Researcher: The target is a bacterial DUF2190 family protein: MANVPWQGKIIKANDDGTIYMKPGSAGGVESGMEFAVYSEGEDLIDPDTGLSLGSEEKKIGKIKVVQDIGDGKACKAIVISGSGFETGNLVRVK

The starting nanobody, numbered sequentially along its chain, is: QVQLQESGGGLVQAGGSLRLSCAASGYTDFIKVMGWYRQAPGKEREFVAAISRSGSTVYADSVKGRFTISRDNAKNTVYLQMNSLKPEDTAVYYCAATVKLGELTTYWGQGTQVTVSS

Modeller: All structures and effects on binding here are computed, not measured, with each design judged by a model's score for its interface.

Researcher: What do V33Y and S56F do to the starting nanobody?

Modeller: V33 in CDR1 rests against target I45 and S52, while S56 in CDR2 only grazes I45. Predicted affinity falls sharply, and no reliable binding pose emerges. Two new rings may crowd this patch, though either change could be responsible.

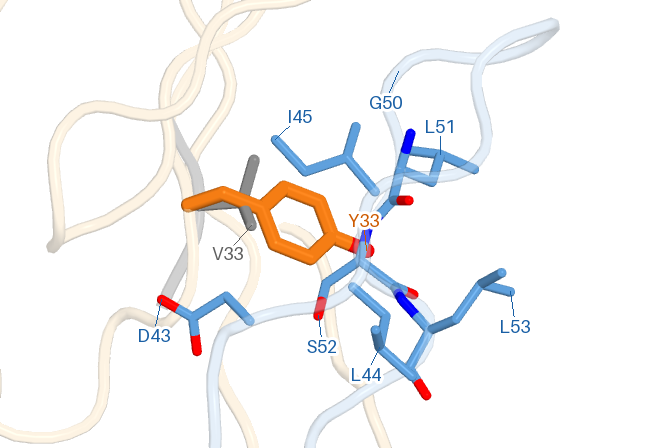
V33Y laid onto the earlier pose near target I45 and S52, with the old side chain gray, the new one orange and target residues blue. Here and below, any dashes link polar atoms that lie close in one sampled model; only those that persist from model to model count as bonds in the text.

Researcher: What about V33I with G102P?

Modeller: The same valine changes, along with a CDR3 glycine that skims target P5. This design is far inferior by the score, and its placement is uncertain. Position 33 may lack room for another carbon, or proline may constrain CDR3.

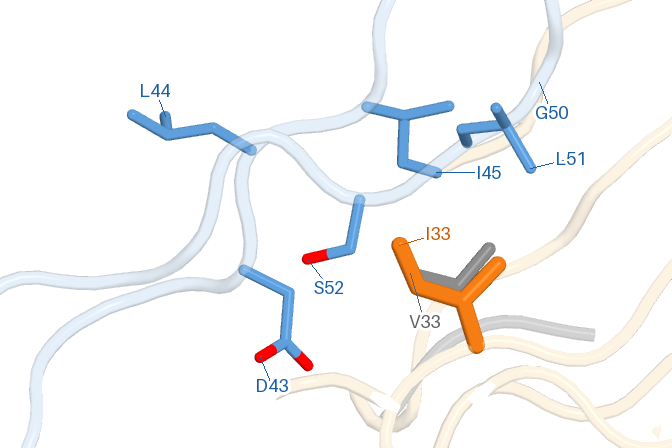
V33I beside target I45 and S52.

Researcher: And F30I with V58I?

Modeller: F30 in CDR1 lies against target Q7, G8, K9 and L90, and V58 in CDR2 against I45 and P47. Predicted affinity falls steeply, with no dependable pose. A branched side chain may be a poor substitute for the flat ring, but V58I could also contribute.

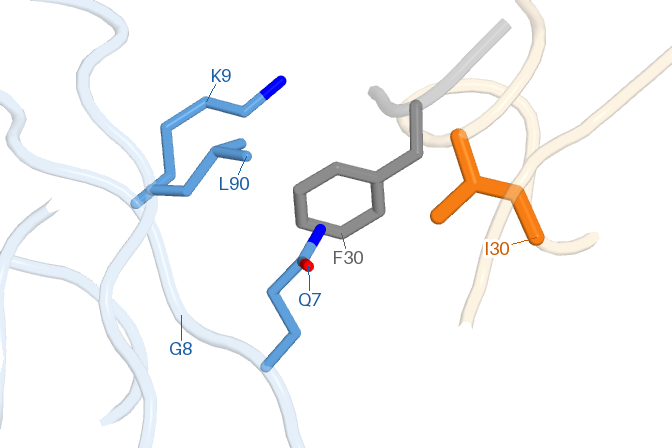
F30I among target Q7, G8, K9 and L90.

Researcher: How does D29T with I51V fare?

Modeller: D29 in CDR1 forms a salt bridge with target K22 and a backbone hydrogen bond to K9. I51 in CDR2 hardly reaches target I45. The design is inferior by the score. T29 keeps the backbone bond and leans on K9, while V51 remains marginal. Losing the salt bridge is the likeliest cost.

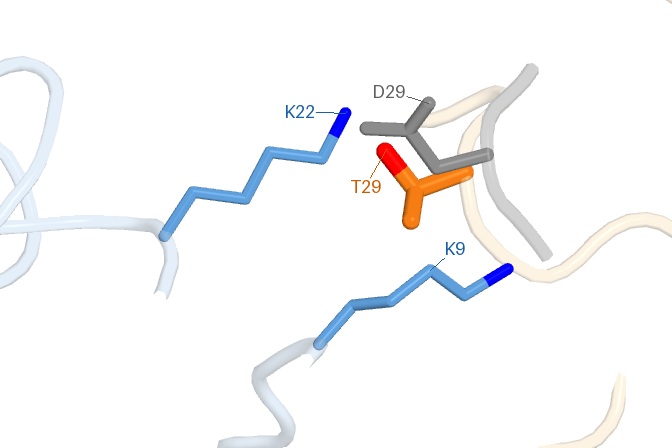
D29T near target K9 and K22.

Researcher: Suppose D29Y comes with F30Y?

Modeller: These replace the partner of target K22 and the ring over target Q7 to K9. Predicted affinity falls a long way, and the model cannot settle on a pose. The lost charge or the added bulk could explain it.

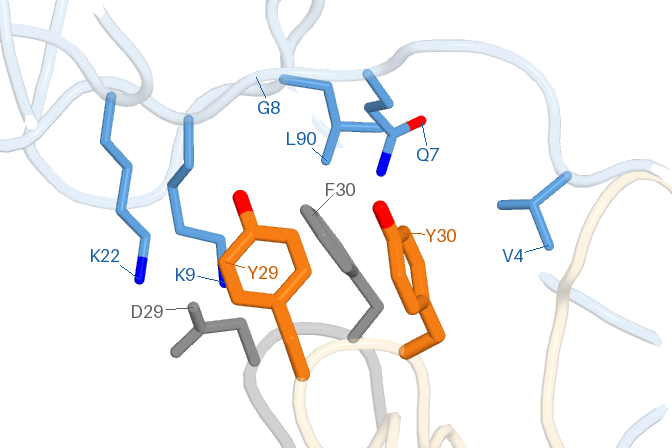
F30Y and D29Y near target Q7, G8, K9, K22 and L90.

Researcher: What happens with F30L and A50V?

Modeller: F30 covers that same patch, and A50 in CDR2 sits against target G50. By the score, this design is much inferior, and it has no trustworthy pose. Leucine may cover the patch poorly, or valine may crowd the close approach to glycine.

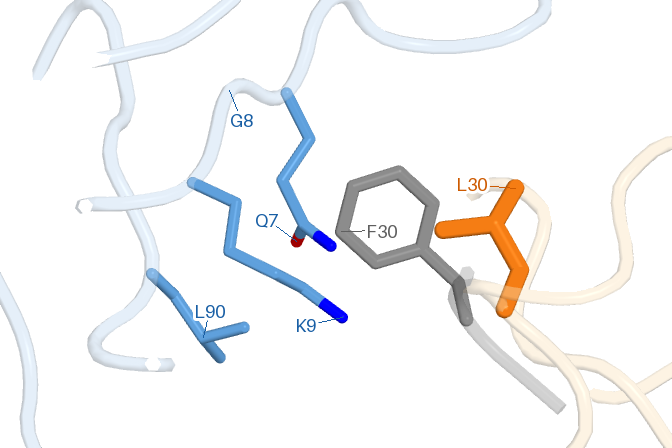
F30L beside target Q7, G8, K9 and L90.

Researcher: And D29E with F30S?

Modeller: Again, the old residues meet target K22 and the surface around G8. Predicted affinity falls heavily, leaving the pose unresolved. Glutamate retains the charge, so I suspect the missing ring, though the longer acid might also fit badly.

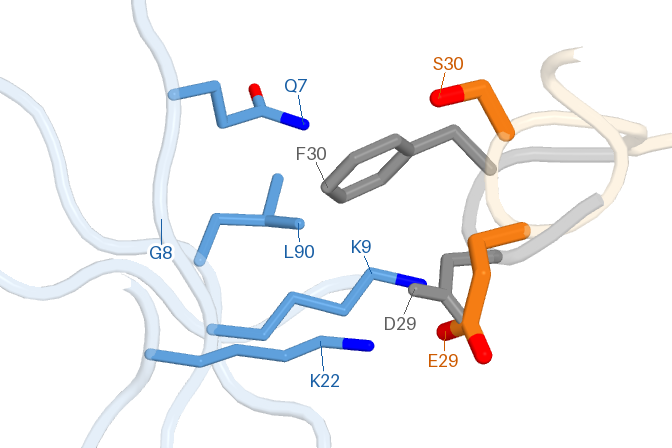
F30S and D29E near target Q7, G8, K9, K22 and L90.

Researcher: What do T98M and L101G do?

Modeller: Both are in CDR3, where T98 touches target S52 and L101 touches Q7. Predicted affinity rises, making this the incumbent. M98 reaches both L51 and S52 on the target, G101 barely meets R92, and binder A50 gains contact with I45. Binder K32 and K100 each lose a salt bridge. Methionine's longer nonpolar chain may outweigh those losses, although glycine could help by relaxing the loop.

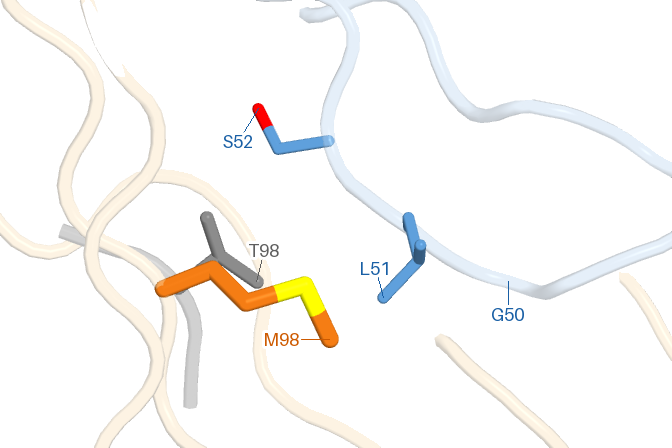
T98M beside target G50, L51 and S52.

Researcher: On that incumbent, what about I51E and M98Q?

Modeller: I51 grazes target I45, and M98 lies against L51 and S52. The result is far inferior by the score. Q98 keeps those contacts and hydrogen bonds to the target's S52 backbone, but E51 has no steady partner, and CDR2 loses contacts with target I45 and D43. Position 51 usually faces a nanobody's core, so a charge there may disturb the loop.

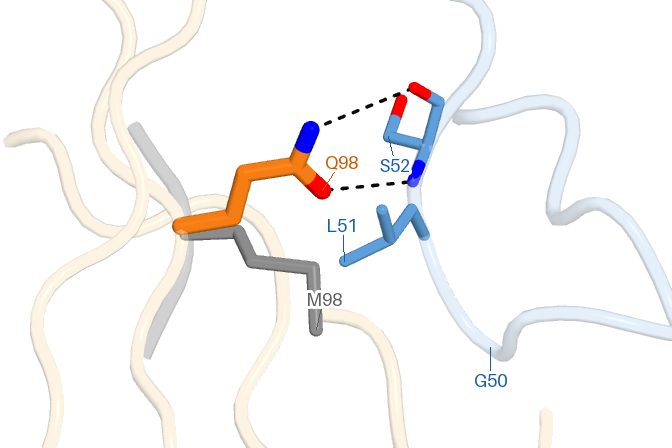
M98Q beside target G50, L51 and S52.

Researcher: How about S54R and L104D?

Modeller: S54 in CDR2 hydrogen bonds to target E42, and L104 in CDR3 rests on L51. Predicted affinity falls substantially. R54 forms a salt bridge with E42, but D104 loses contact, and binder R53 now sits near the like-charged target K9. The new ion pair may not repay the lost hydrophobic contact.

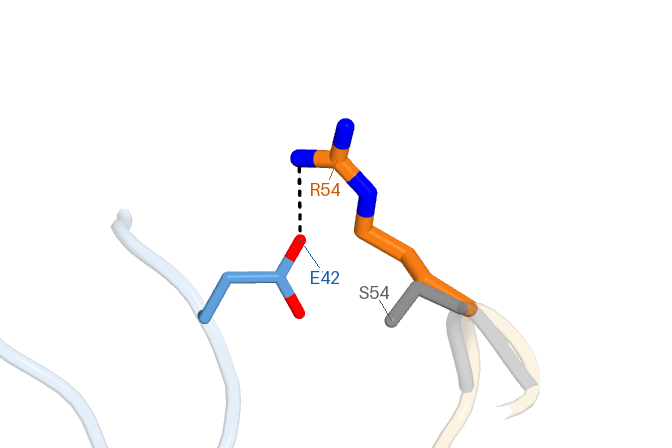
S54R near target E42.

Researcher: What comes of S56Y with K100H?

Modeller: S56 skims target I45, while K100 in CDR3 now lies along L53 and G54. This design is superior by the score and becomes the incumbent. H100 lies against target S52 through G54, hydrogen bonding to S52, the S52 and G54 backbones and, through its own backbone, Q7. Y56 remains peripheral, so histidine's fit to this exposed backbone probably matters more.

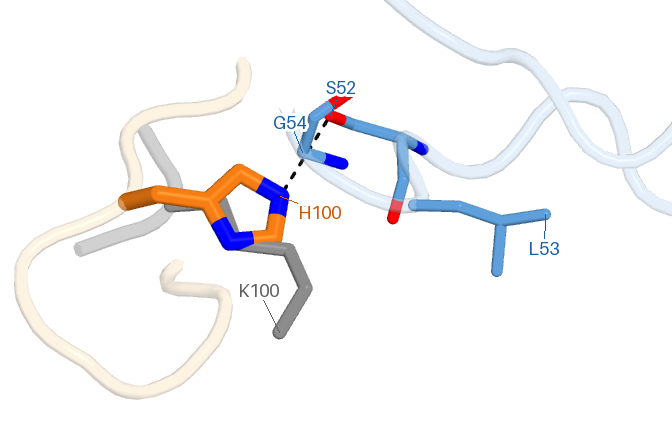
K100H along target S52, L53 and G54.

Researcher: What about K32R and T105K?

Modeller: K32 in CDR1 pairs with target E40, touches D43 and hydrogen bonds to S55. T105 in CDR3 contacts V4. Predicted affinity falls. R32 adds salt bridges to target D43 and E57 but approaches the positive R92, while K105 touches A2 and V4. Repulsion may offset the extra pairs, though neither change is isolated.

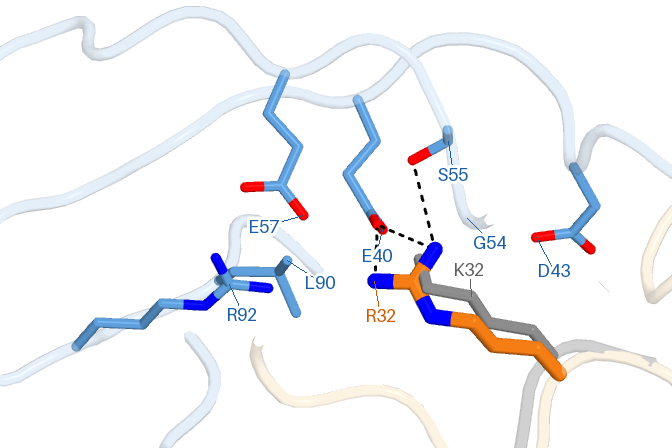
K32R among target E40, D43, S55, E57 and R92.

Researcher: And V58Y with H100K?

Modeller: V58 sits against target I45 and P47, and H100 supplies those hydrogen bonds around S52. The design is markedly inferior by the score, with no convincing pose. Earlier designs held a pose with K100, so tyrosine's bulk at 58 is suspect, alongside the loss of histidine's bonds.

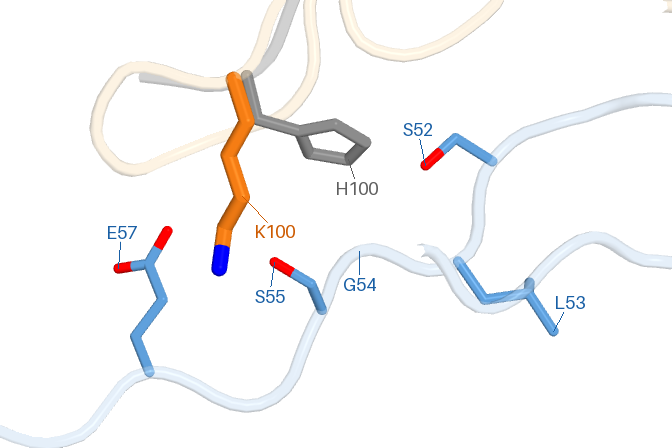
H100K near target S52, L53 and G54.

Researcher: What do Y56V and Y107V do?

Modeller: Y56 only brushes target I45, and Y107 in CDR3 only brushes V4. Predicted affinity falls. V56 stays marginal, V107 makes no lasting contact, and binder T105 loses its hold on V4. Y107 may help position its neighbours, but these slight contacts explain little.

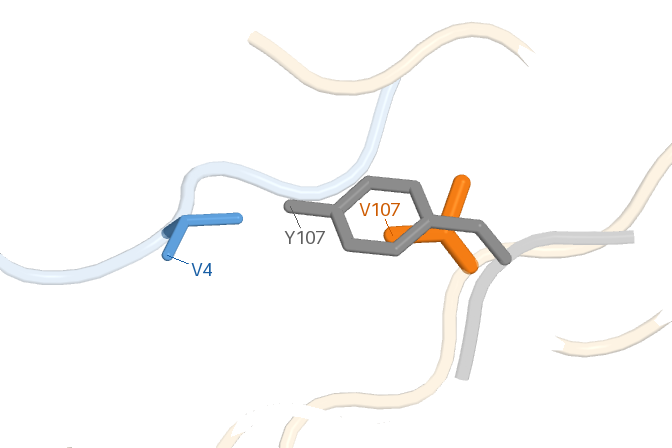
Y107V near target V4.

Researcher: How do G102Y and T105Q fare?

Modeller: G102 has no stable target contact in the incumbent, and T105 touches V4. Predicted affinity rises, so both changes carry forward. Y102 lies against target N3 and P5, with a backbone-to-backbone hydrogen bond to N3. Q105 also meets N3, and binder Y27 gains V4, although H100 loses its bond to Q7. The pair probably helps by engaging more of the target's N-terminal segment.

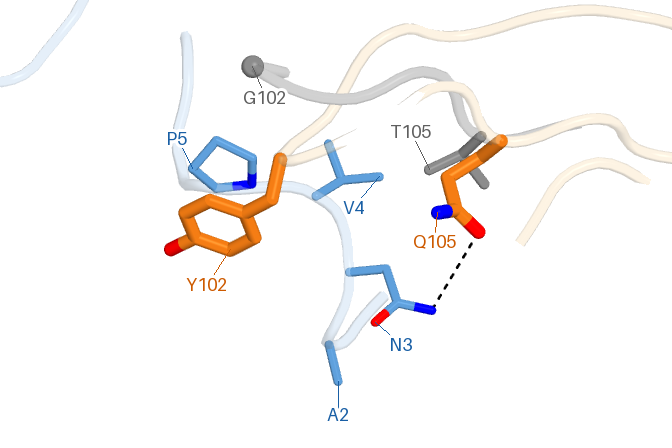
G102Y and T105Q beside target A2, N3, V4 and P5.

Researcher: What about Y27R and D29F?

Modeller: Y27 in CDR1 rests on target V4, and D29 still pairs with K22. By the score, the design is far inferior. R27 finds no steady partner. F29 keeps the backbone bond to K9 and lies against both target lysines, but cannot form a salt bridge. Both losses plausibly contribute.

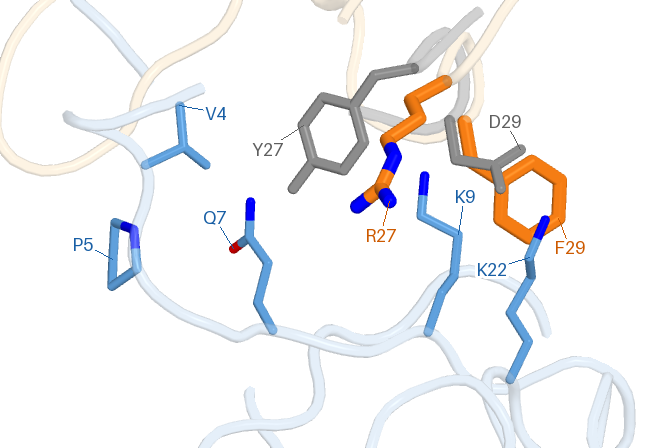
D29F and Y27R near target V4, K9 and K22.

Researcher: And D29F with T106I?

Modeller: D29 has those same partners, and T106 in CDR3 scarcely touches target L51. Predicted affinity falls sharply. F29 again lies against the lysines, I106 stays marginal, and binder K32 loses contact with target G54. With Y27 intact this time, replacing the aspartate looks like the shared cause.

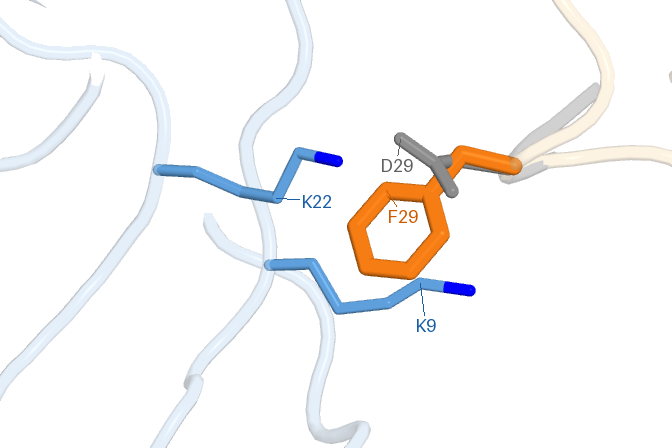
D29F near target K9 and K22.

Researcher: Which design is best overall?

Modeller: The one carrying S56Y, T98M, K100H, L101G, G102Y and T105Q. It is far superior to the start by the score, and its predicted interface is confident: QVQLQESGGGLVQAGGSLRLSCAASGYTDFIKVMGWYRQAPGKEREFVAAISRSGYTVYADSVKGRFTISRDNAKNTVYLQMNSLKPEDTAVYYCAAMVHGYELQTYWGQGTQVTVSS

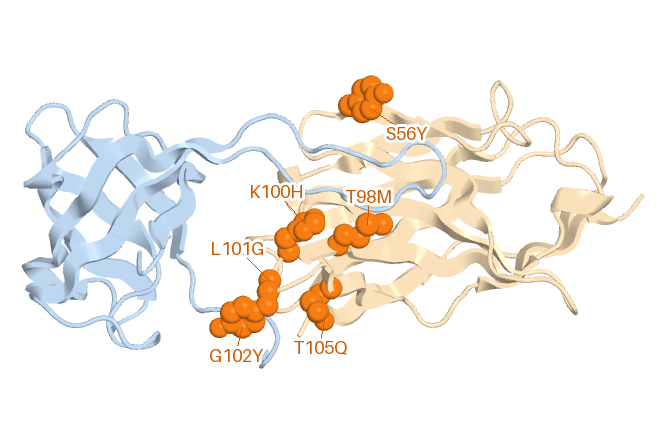
The final complex, with the target pale blue, the binder pale orange and side chains that differ from the start as orange spheres.

Researcher: So what does this target want from a binder?

Modeller: The predictions favor aspartate at 29 for target K22, phenylalanine at 30 over Q7 to K9 and L90, and positive K32 and R53 facing the acidic E40 and D43. Along the target loop from I45 to G54, they favor compact V33, A50 and V58, nonpolar M98 and L104 against L51, and H100 for hydrogen bonds. Y27, Y102 and Q105 cover the target's N-terminal segment.

They argue against replacing D29 or F30, enlarging 33, 50 or 58, and putting acids at 51 or 104. Extra salt bridges alone are no assurance of higher predicted affinity. Since every change comes paired with another, these preferences for individual positions remain inferences.